# Side-chain changes in a minibinder against Haloferax UspA

The binder covers a surface of the universal stress protein UspA from Haloferax that comprises an exposed β-strand near the C-terminus, the helices on either side of it and the nearby N-terminus. All structures and outcomes described here are computational predictions, and none has been tested experimentally.

Target sequence: MYHTVLVPTDGSARSRAAARRAIDLAGVYGASIHALAVIDTADLGLWTASDVPVERVQASLRDDAEMAVEEVASLAADAGVPCETAVRIGVPYREILDATAEADADLVVMATHGRTGLEHAVLGSTTERVVRLSDVAVLTVRE

Starting binder sequence: SKFYAYILGLLIEIEIDENGNISLHLIDDPDNPIGKYSKERSESLSEEEIKEAYEEALHLAEHIALIDLAKKAAQ

Modelled complex:
Amino acid sequence: MYHTVLVPTDGSARSRAAARRAIDLAGVYGASIHALAVIDTADLGLWTASDVPVERVQASLRDDAEMAVEEVASLAADAGVPCETAVRIGVPYREILDATAEADADLVVMATHGRTGLEHAVLGSTTERVVRLSDVAVLTVRE
Amino acid sequence: SKFYAYILGLLIEIEIDENGNISLHLIDDPDNPIGKYSKERSESLSEEEIKEAYEEALHLAEHIALIDLAKKAAQ
Repeated sequence: MYHTVLVPTDGSARSRAAARRAIDLAGVYGASIHALAVIDTADLGLWTASDVPVERVQASLRDDAEMAVEEVASLAADAGVPCETAVRIGVPYREILDATAEADADLVVMATHGRTGLEHAVLGSTTERVVRLSDVAVLTVRE
Repeated sequence: SKFYAYILGLLIEIEIDENGNISLHLIDDPDNPIGKYSKERSESLSEEEIKEAYEEALHLAEHIALIDLAKKAAQ
């Protein structure tokens, strides 16, 4: 029986599909959702050459991340499932694992890499690392 | 529909058909980095641990199938 389900989201259709599945399962278990968006520090590096101040880039990325977790929270509320949200800055797999431990989550539900399972596409480094290092079950969802 | 559950380092493919029938398959494909890791873990885990991982995957699959059938009946 699961009590807290960690749901990483980047606002994509794939992550939203995974969130819907997680919310359905949480409803069955009487569990809560912990929705997490990670601002990837690698993305901050792509913007360092622009004339835009770093603080403005960070603020824009935070707004996007907050929108992403708010979408999951809205889906959870519609289903009557308790949901907390968080936004973190860092390396995505590390932040997912840390948030899982800090929230005492006992399940992670995340989107699988897009073309995973159809061909020998490069596995998303985030999914691979979460799977190899997670102390709790990880369920991946293909849309 | 297909799902992948990673439990105790094992990669378990969950397949649920339109009627809610469930099949579970341990993925150990050496050309898939996660599948290779999963195979190495299956060789180091006890029979009890492997059984527990399969039982957890099955419970997840049963709940997914039940949810999907309930949604279909409500249409």

The first strand of the 75-residue binder pairs with the target strand, with backbone hydrogen bonds from Tyr4 and Tyr6 to target Thr140 and Val138. On one side, the binder's first helix meets target Leu123, Glu128 and Arg132. On the other, its second helix lies across target Tyr2, Leu25, Val28 and Tyr29 and forms salt bridges with Arg21 and Asp24. Each candidate is made from, and compared with, the best design so far, called the baseline.

## Y6F/N32T

Binder Tyr6, in the first strand, rests against target Val131, Val138 and Thr140, while the binder's loop residue Asn32 has no stable contact. Computed binding goes up, and both changes enter the baseline. Phe6 keeps the backbone hydrogen bond and reaches target Leu123, although binder Ile34 loses target Glu128. Thr32 stays off the interface. Removing the hydroxyl probably suits this largely nonpolar patch, but the two changes are not tested separately.

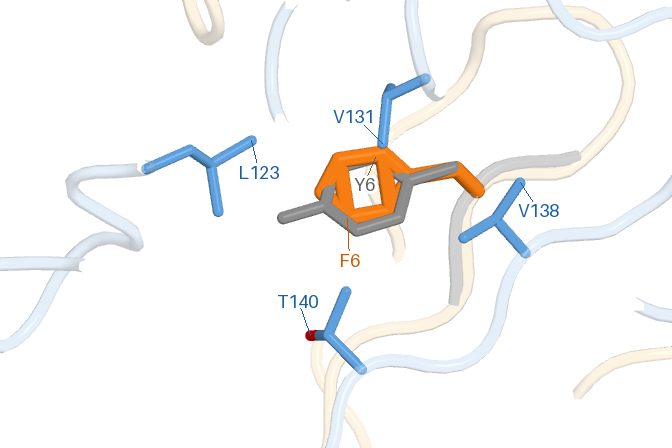
Y6F beside target Leu123, Val131, Val138 and Thr140, with the old side chain gray, the new one orange and target residues blue. Throughout, dashed lines are the polar contacts of just the one model drawn; some don't hold up in repeat predictions, and the text doesn't count them.

## L11T/I34L/Y54F

Ile34, in the binder's first helix, touches target Leu123; Leu11 in its second strand and Tyr54 in its second helix make no lasting contact. The candidate scores above the baseline and replaces it. Leu34 still meets Leu123, and the other two positions remain uninvolved. The contacts do not explain the gain, which could reflect local fit or the binder's own fold.

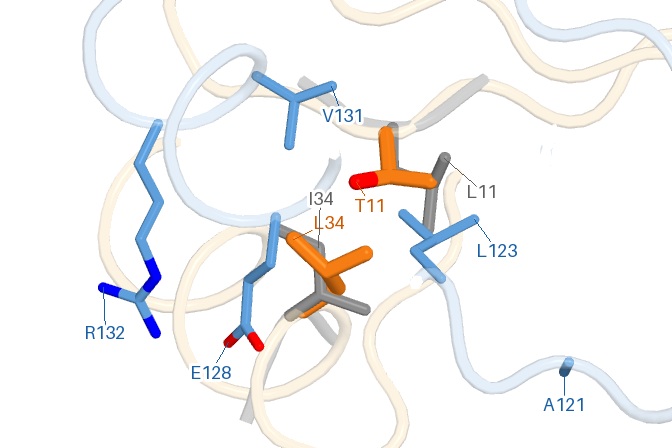
I34L and L11T, with target Ala121, Leu123, Glu128, Val131 and Arg132.

## L34N

Binder Leu34, which lies against target Leu123, becomes a polar residue of similar size. The modelled interface deteriorates. Asn34 finds no steady partner, and a new contact between binder Asp31 and target Val122 does not make up the difference. An amide is likely a poor substitute for hydrocarbon next to Leu123.

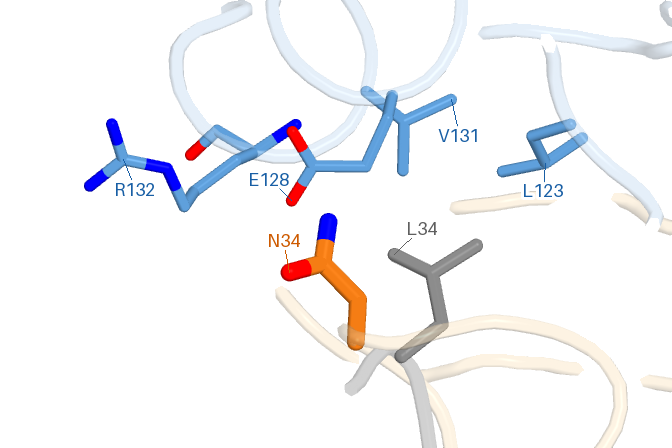
L34N, with target Leu123, Glu128, Val131 and Arg132.

## L60I

In the binder's second helix, Leu60 contacts target Tyr2 and Leu107. With isoleucine here, computed binding is essentially unchanged, and the baseline keeps leucine. Ile60 retains Tyr2 and trades Leu107 for target Leu139, apparently an even exchange of nonpolar contacts.

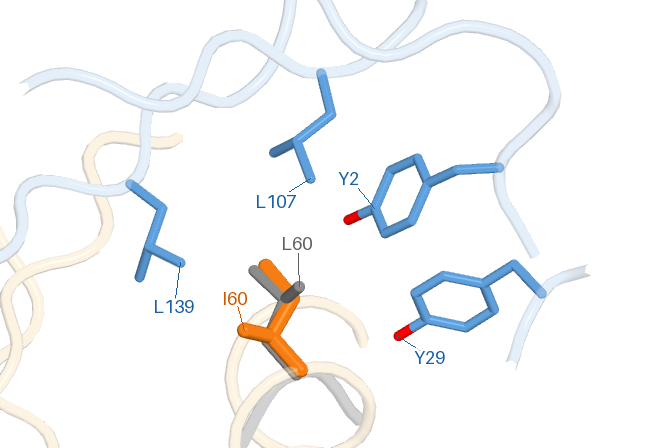
L60I, with target Tyr2, Tyr29, Leu107 and Leu139.

## F6L/E56R/L60F

Binder Phe6 sits among target Leu123, Val131, Val138 and Thr140. Binder Glu56 hydrogen-bonds to target Tyr2, and Leu60 touches both that ring and target Leu107. This candidate scores far below the baseline. It cannot be placed reliably on the target, so no new contacts can be read. Loss of the ring at 6, charge reversal at 56 and added bulk at 60 could each contribute.

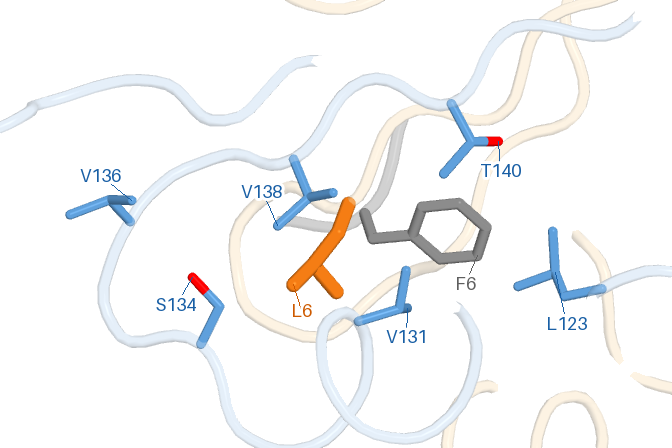
F6L, with target Leu123, Val131, Val138 and Thr140.

## I14M/L60M/I64A

Ile14, in the binder's second strand, grazes target Leu139. In its second helix, Leu60 meets target Tyr2 and Leu107, and Ile64 lightly touches target Arg21, Leu25 and Leu139. Computed binding goes down sharply. Met14 remains marginal, Met60 contacts Tyr2 and Leu139, and Ala64 no longer reaches Leu139. These small shifts hardly account for the loss, though alanine may leave a gap beneath the helix and flexible methionines may pack less firmly.

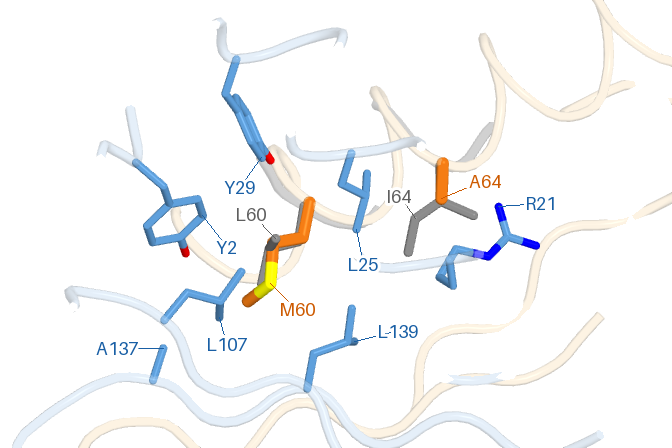
L60M and I64A, with target Tyr2, Arg21, Leu25, Leu107 and Leu139.

## Y4I/A5W

Both positions lie in the binder's pairing strand, where Tyr4 bonds through its backbone to target Thr140 and Ala5 just brushes target Val138 and Leu139. The modelled interface deteriorates severely. Ile4 keeps the backbone bonds, Trp5 spreads over target Tyr2, Leu107 and Ala137 through Leu139, and binder Lys2 pairs with target Arg142. However, binder Phe6, Leu60 and Ile67 lose target Leu123, Tyr2 and Leu25, respectively. The indole plausibly acts as a wedge, gaining its own contacts at the expense of established ones.

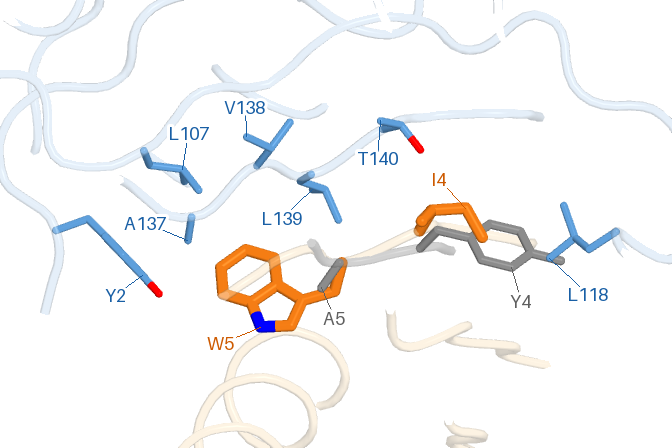
Y4I and A5W, with target Tyr2, Leu107, Leu118 and Ala137 through Thr140.

## F3E/Y37W/H63F

Binder Phe3 lies against target Arg21, and binder Tyr37 rests on target Arg132 and bonds to its backbone. Binder His63 covers target Val28 and Tyr29, hydrogen-bonding to the latter. Together the changes are expected to reduce affinity. Glu3 forms a salt bridge with Arg21, while Trp37 and Phe63 keep their neighbours but lack the hydrogen bonds. The new ion pair may not repay the lost aromatic packing, but no single change can be blamed.

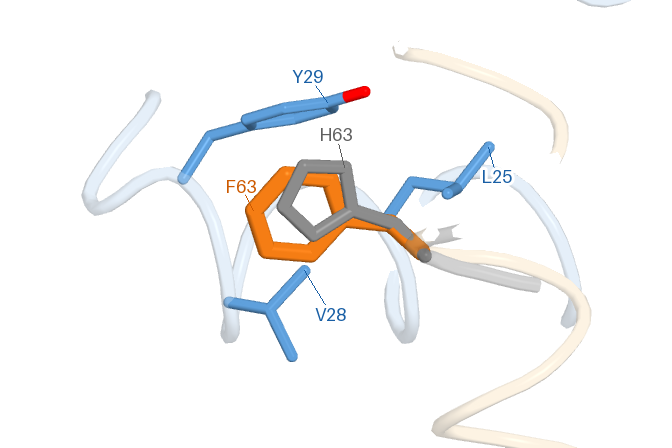
H63F, with target Leu25, Val28 and Tyr29.

## P33W/I67M

The backbone of Pro33, in the binder's first helix, hydrogen-bonds to target Arg132, and Ile67 in its second helix contacts target Asp24, Leu25 and Val28. The candidate scores below the baseline. Trp33 leans on target Glu128 and Arg132 without that bond, and Met67 loses Leu25. Poorer coverage of Leu25 or the bulk of tryptophan could be responsible.

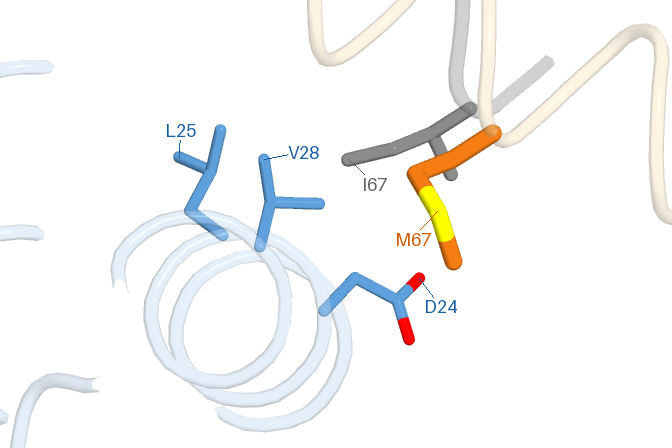
I67M, with target Asp24, Leu25 and Val28.

## Y4I/F6Y/P33D

Binder Tyr4 pairs with target Thr140, Phe6 occupies the patch around target Leu123, and Pro33 bonds to target Arg132. Computed binding goes down. Strand pairing survives and Ile4 gains target Leu118, but Tyr6 misses Leu123, as it does in the starting design, and Asp33 sits close to target Glu128. Repulsion between the carboxylates and the restored hydroxyl are both plausible costs.

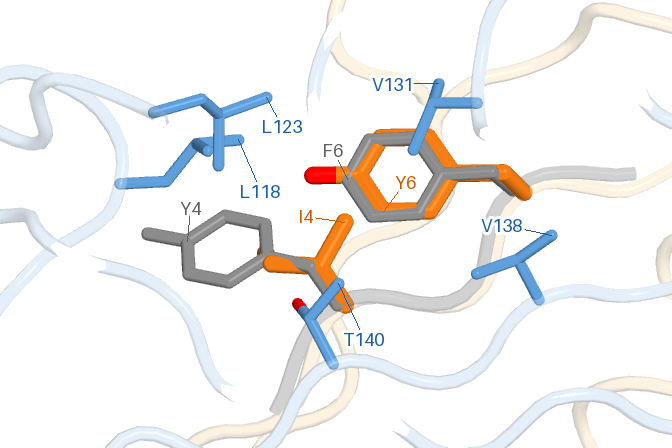
F6Y and Y4I, with target Leu118, Leu123, Val131, Val138 and Thr140.

## F3E/P33Y/I64V

In the baseline, Phe3 contacts target Arg21, Pro33 bonds to target Arg132, and Ile64 skims target Arg21, Leu25 and Leu139. The combination is expected to reduce affinity greatly. Yet Glu3 forms a salt bridge with Arg21, Tyr33 touches target Glu128 and hydrogen-bonds to Arg132, and Val64 settles against Arg21 and Leu25. These favorable-looking contacts leave the result unexplained, although lost nonpolar bulk at binder positions 3 and 64 may matter.

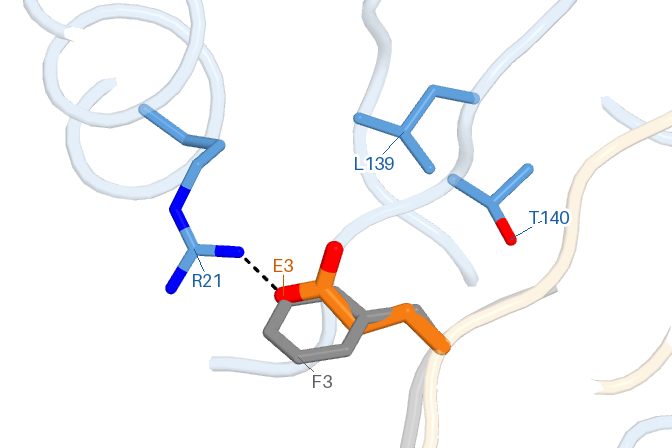
F3E, with target Arg21, Leu139 and Thr140.

## L34V/D68N

Binder Leu34 touches target Leu123, and Asp68, in the binder's second helix, forms a salt bridge with target Arg21. The modelled interface deteriorates. Val34 still reaches Leu123, while Asn68 holds Arg21 through a hydrogen bond alone. Losing the charge pairing is a likely cost, and the shorter valine, which is less suited to helices, may add to it.

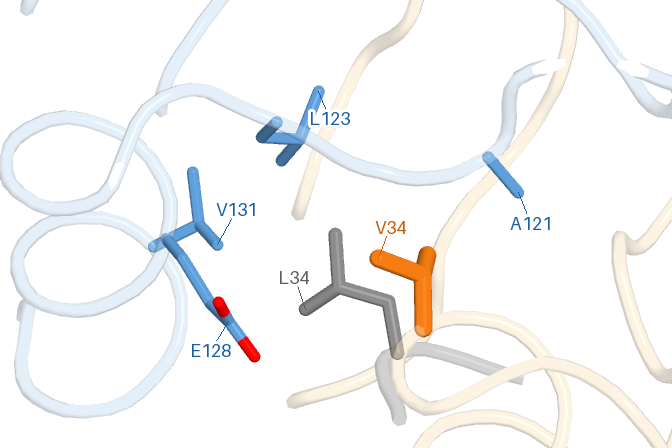
L34V, with target Ala121, Leu123, Glu128 and Val131.

## I14H/H59W/L60F

Binder Ile14 is in marginal contact with target Leu139, His59 lies against target Tyr29, and Leu60 meets target Tyr2 and Leu107. The candidate scores far below the baseline. Trp59 and Phe60 both engage Tyr2 and Tyr29, and binder Tyr4 gains target Val122. Meanwhile, binder Ile7 loses target Ala137 and binder His63 loses its bond to Tyr29. The larger rings may displace the helix, and His14, still peripheral to the interface, may disturb the binder's core.

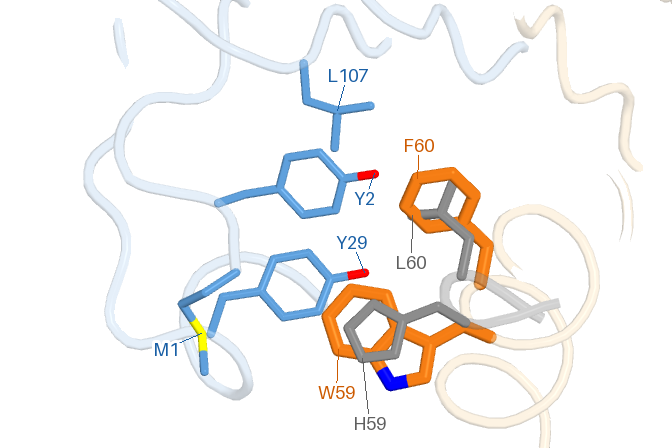
L60F and H59W, with target Met1, Tyr2, Tyr29 and Leu107.

## A5P/F6L/L34I

Binder Ala5 grazes target Val138 and Leu139, Phe6 pairs with Val138 and covers the adjacent nonpolar patch, and Leu34 contacts target Leu123. Computed binding goes down steeply, and no dependable binding arrangement emerges. Proline lacks an amide hydrogen and probably distorts the pairing strand. F6L is also suspect, since the earlier candidate carrying it likewise has no reliable placement, but neither isolates it.

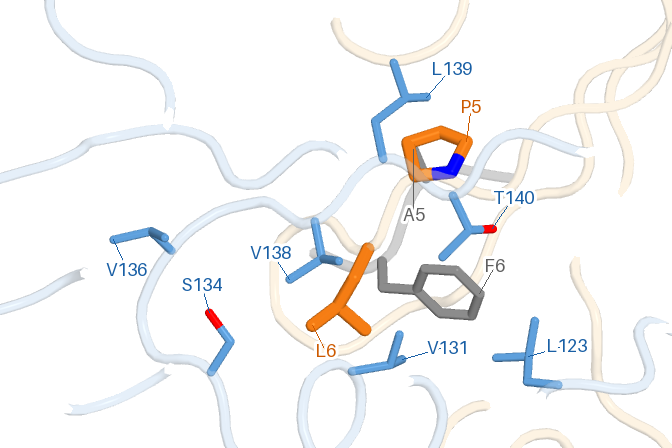
F6L and A5P, with target Leu123, Val131, Val138, Leu139 and Thr140.

## H63M

His63, in the binder's second helix, rests on target Val28 and Tyr29 and hydrogen-bonds to the tyrosine. The change is expected to enhance affinity and joins the baseline. Met63 keeps both neighbours without the hydrogen bond, which therefore seems dispensable. Its flexible, nonpolar side chain probably fits this surface better. Phenylalanine makes the same contacts in an earlier, lower-scoring candidate, but the accompanying changes obscure its effect.

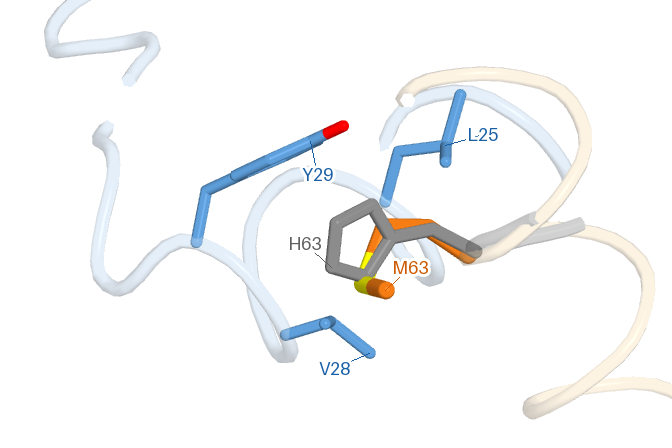
H63M, with target Leu25, Val28 and Tyr29.

## P33L

Leucine replaces binder Pro33, whose backbone bonds to target Arg132. The candidate scores about level with the baseline, which retains proline. Leu33 only brushes Arg132, and binder Leu34 loses target Ala121. The backbone bond thus appears to contribute little, suggesting that earlier losses involving position 33 stem from the particular replacements or their companion changes.

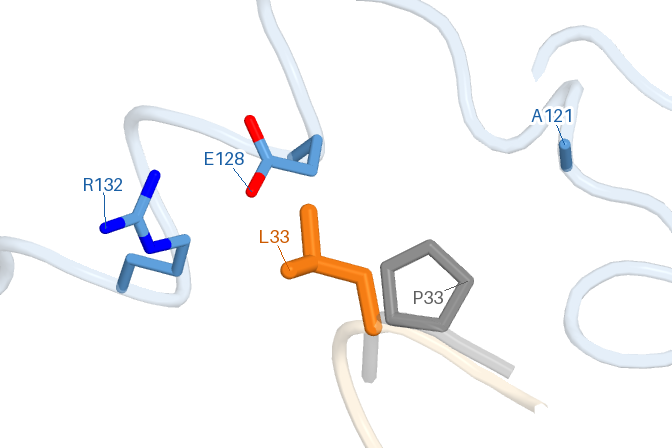
P33L, with target Ala121, Glu128 and Arg132.

## F3E/Y37M

The rings of binder Phe3 and Tyr37 lie against target Arg21 and Arg132, respectively. The modelled interface deteriorates drastically, leaving the binder's position too uncertain to assign contacts. Aromatic packing against these arginines may steady both sides of the site. Every candidate with F3E fares worse than its baseline, although the change never appears alone.

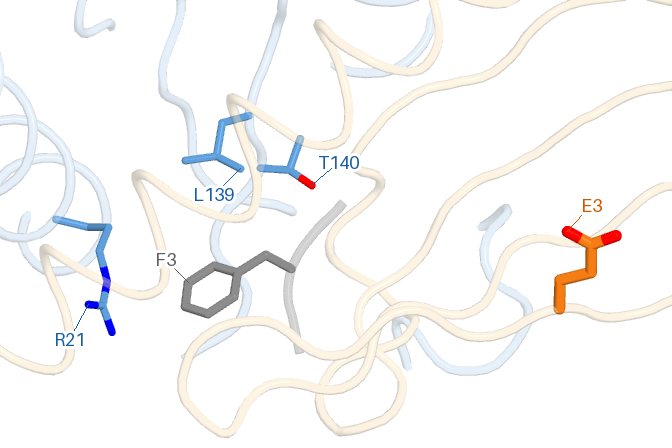
F3E laid onto the earlier design's pose, with target Arg21, Leu139 and Thr140.

## The final design: Y6F/L11T/N32T/I34L/Y54F/H63M

The best design is the H63M candidate, which also carries Y6F/N32T and L11T/I34L/Y54F. It scores far above the starting binder, and its interface is predicted with confidence.

Final binder sequence: SKFYAFILGLTIEIEIDENGNISLHLIDDPDTPLGKYSKERSESLSEEEIKEAFEEALHLAEMIALIDLAKKAAQ

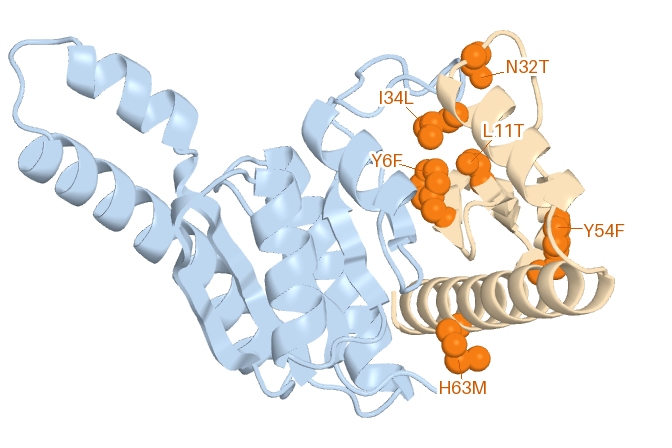
The whole final complex, with the target pale blue, the binder pale orange and side chains that differ from the start as orange spheres.

## What the target wants from a binder

The predictions favor a binder strand that pairs with target Thr140 and Val138 through positions 4 and 6, with a small residue between them and phenylalanine at 6 reaching target Leu123 and Val131. Beside it, binder position 34 is best served by a nonpolar side chain such as leucine. Aromatic residues at binder positions 3 and 37 appear to suit target Arg21 and Arg132.

Along the binder's second helix, the predictions favor medium-sized nonpolar side chains: leucine or isoleucine at 60 against target Tyr2, methionine at 63 against target Val28 and Tyr29, and isoleucine at 64 and 67 near target Leu25. Polar contacts flank this stripe, with binder Glu56, Asp68 and Lys71 meeting target Tyr2, Arg21 and Asp24, respectively.

The clearest change to avoid in the binder is asparagine at 34, which lowers computed binding on its own. Evidence from combined changes also argues against proline or tryptophan at 5, leucine or tyrosine at 6, glutamate at 3, large rings at 59 and 60, a smaller residue at 64, an acid near target Glu128 and loss of the charge at 68. At this site, extra contacts from larger side chains do not reliably raise predicted affinity, particularly when existing packing is lost to make room.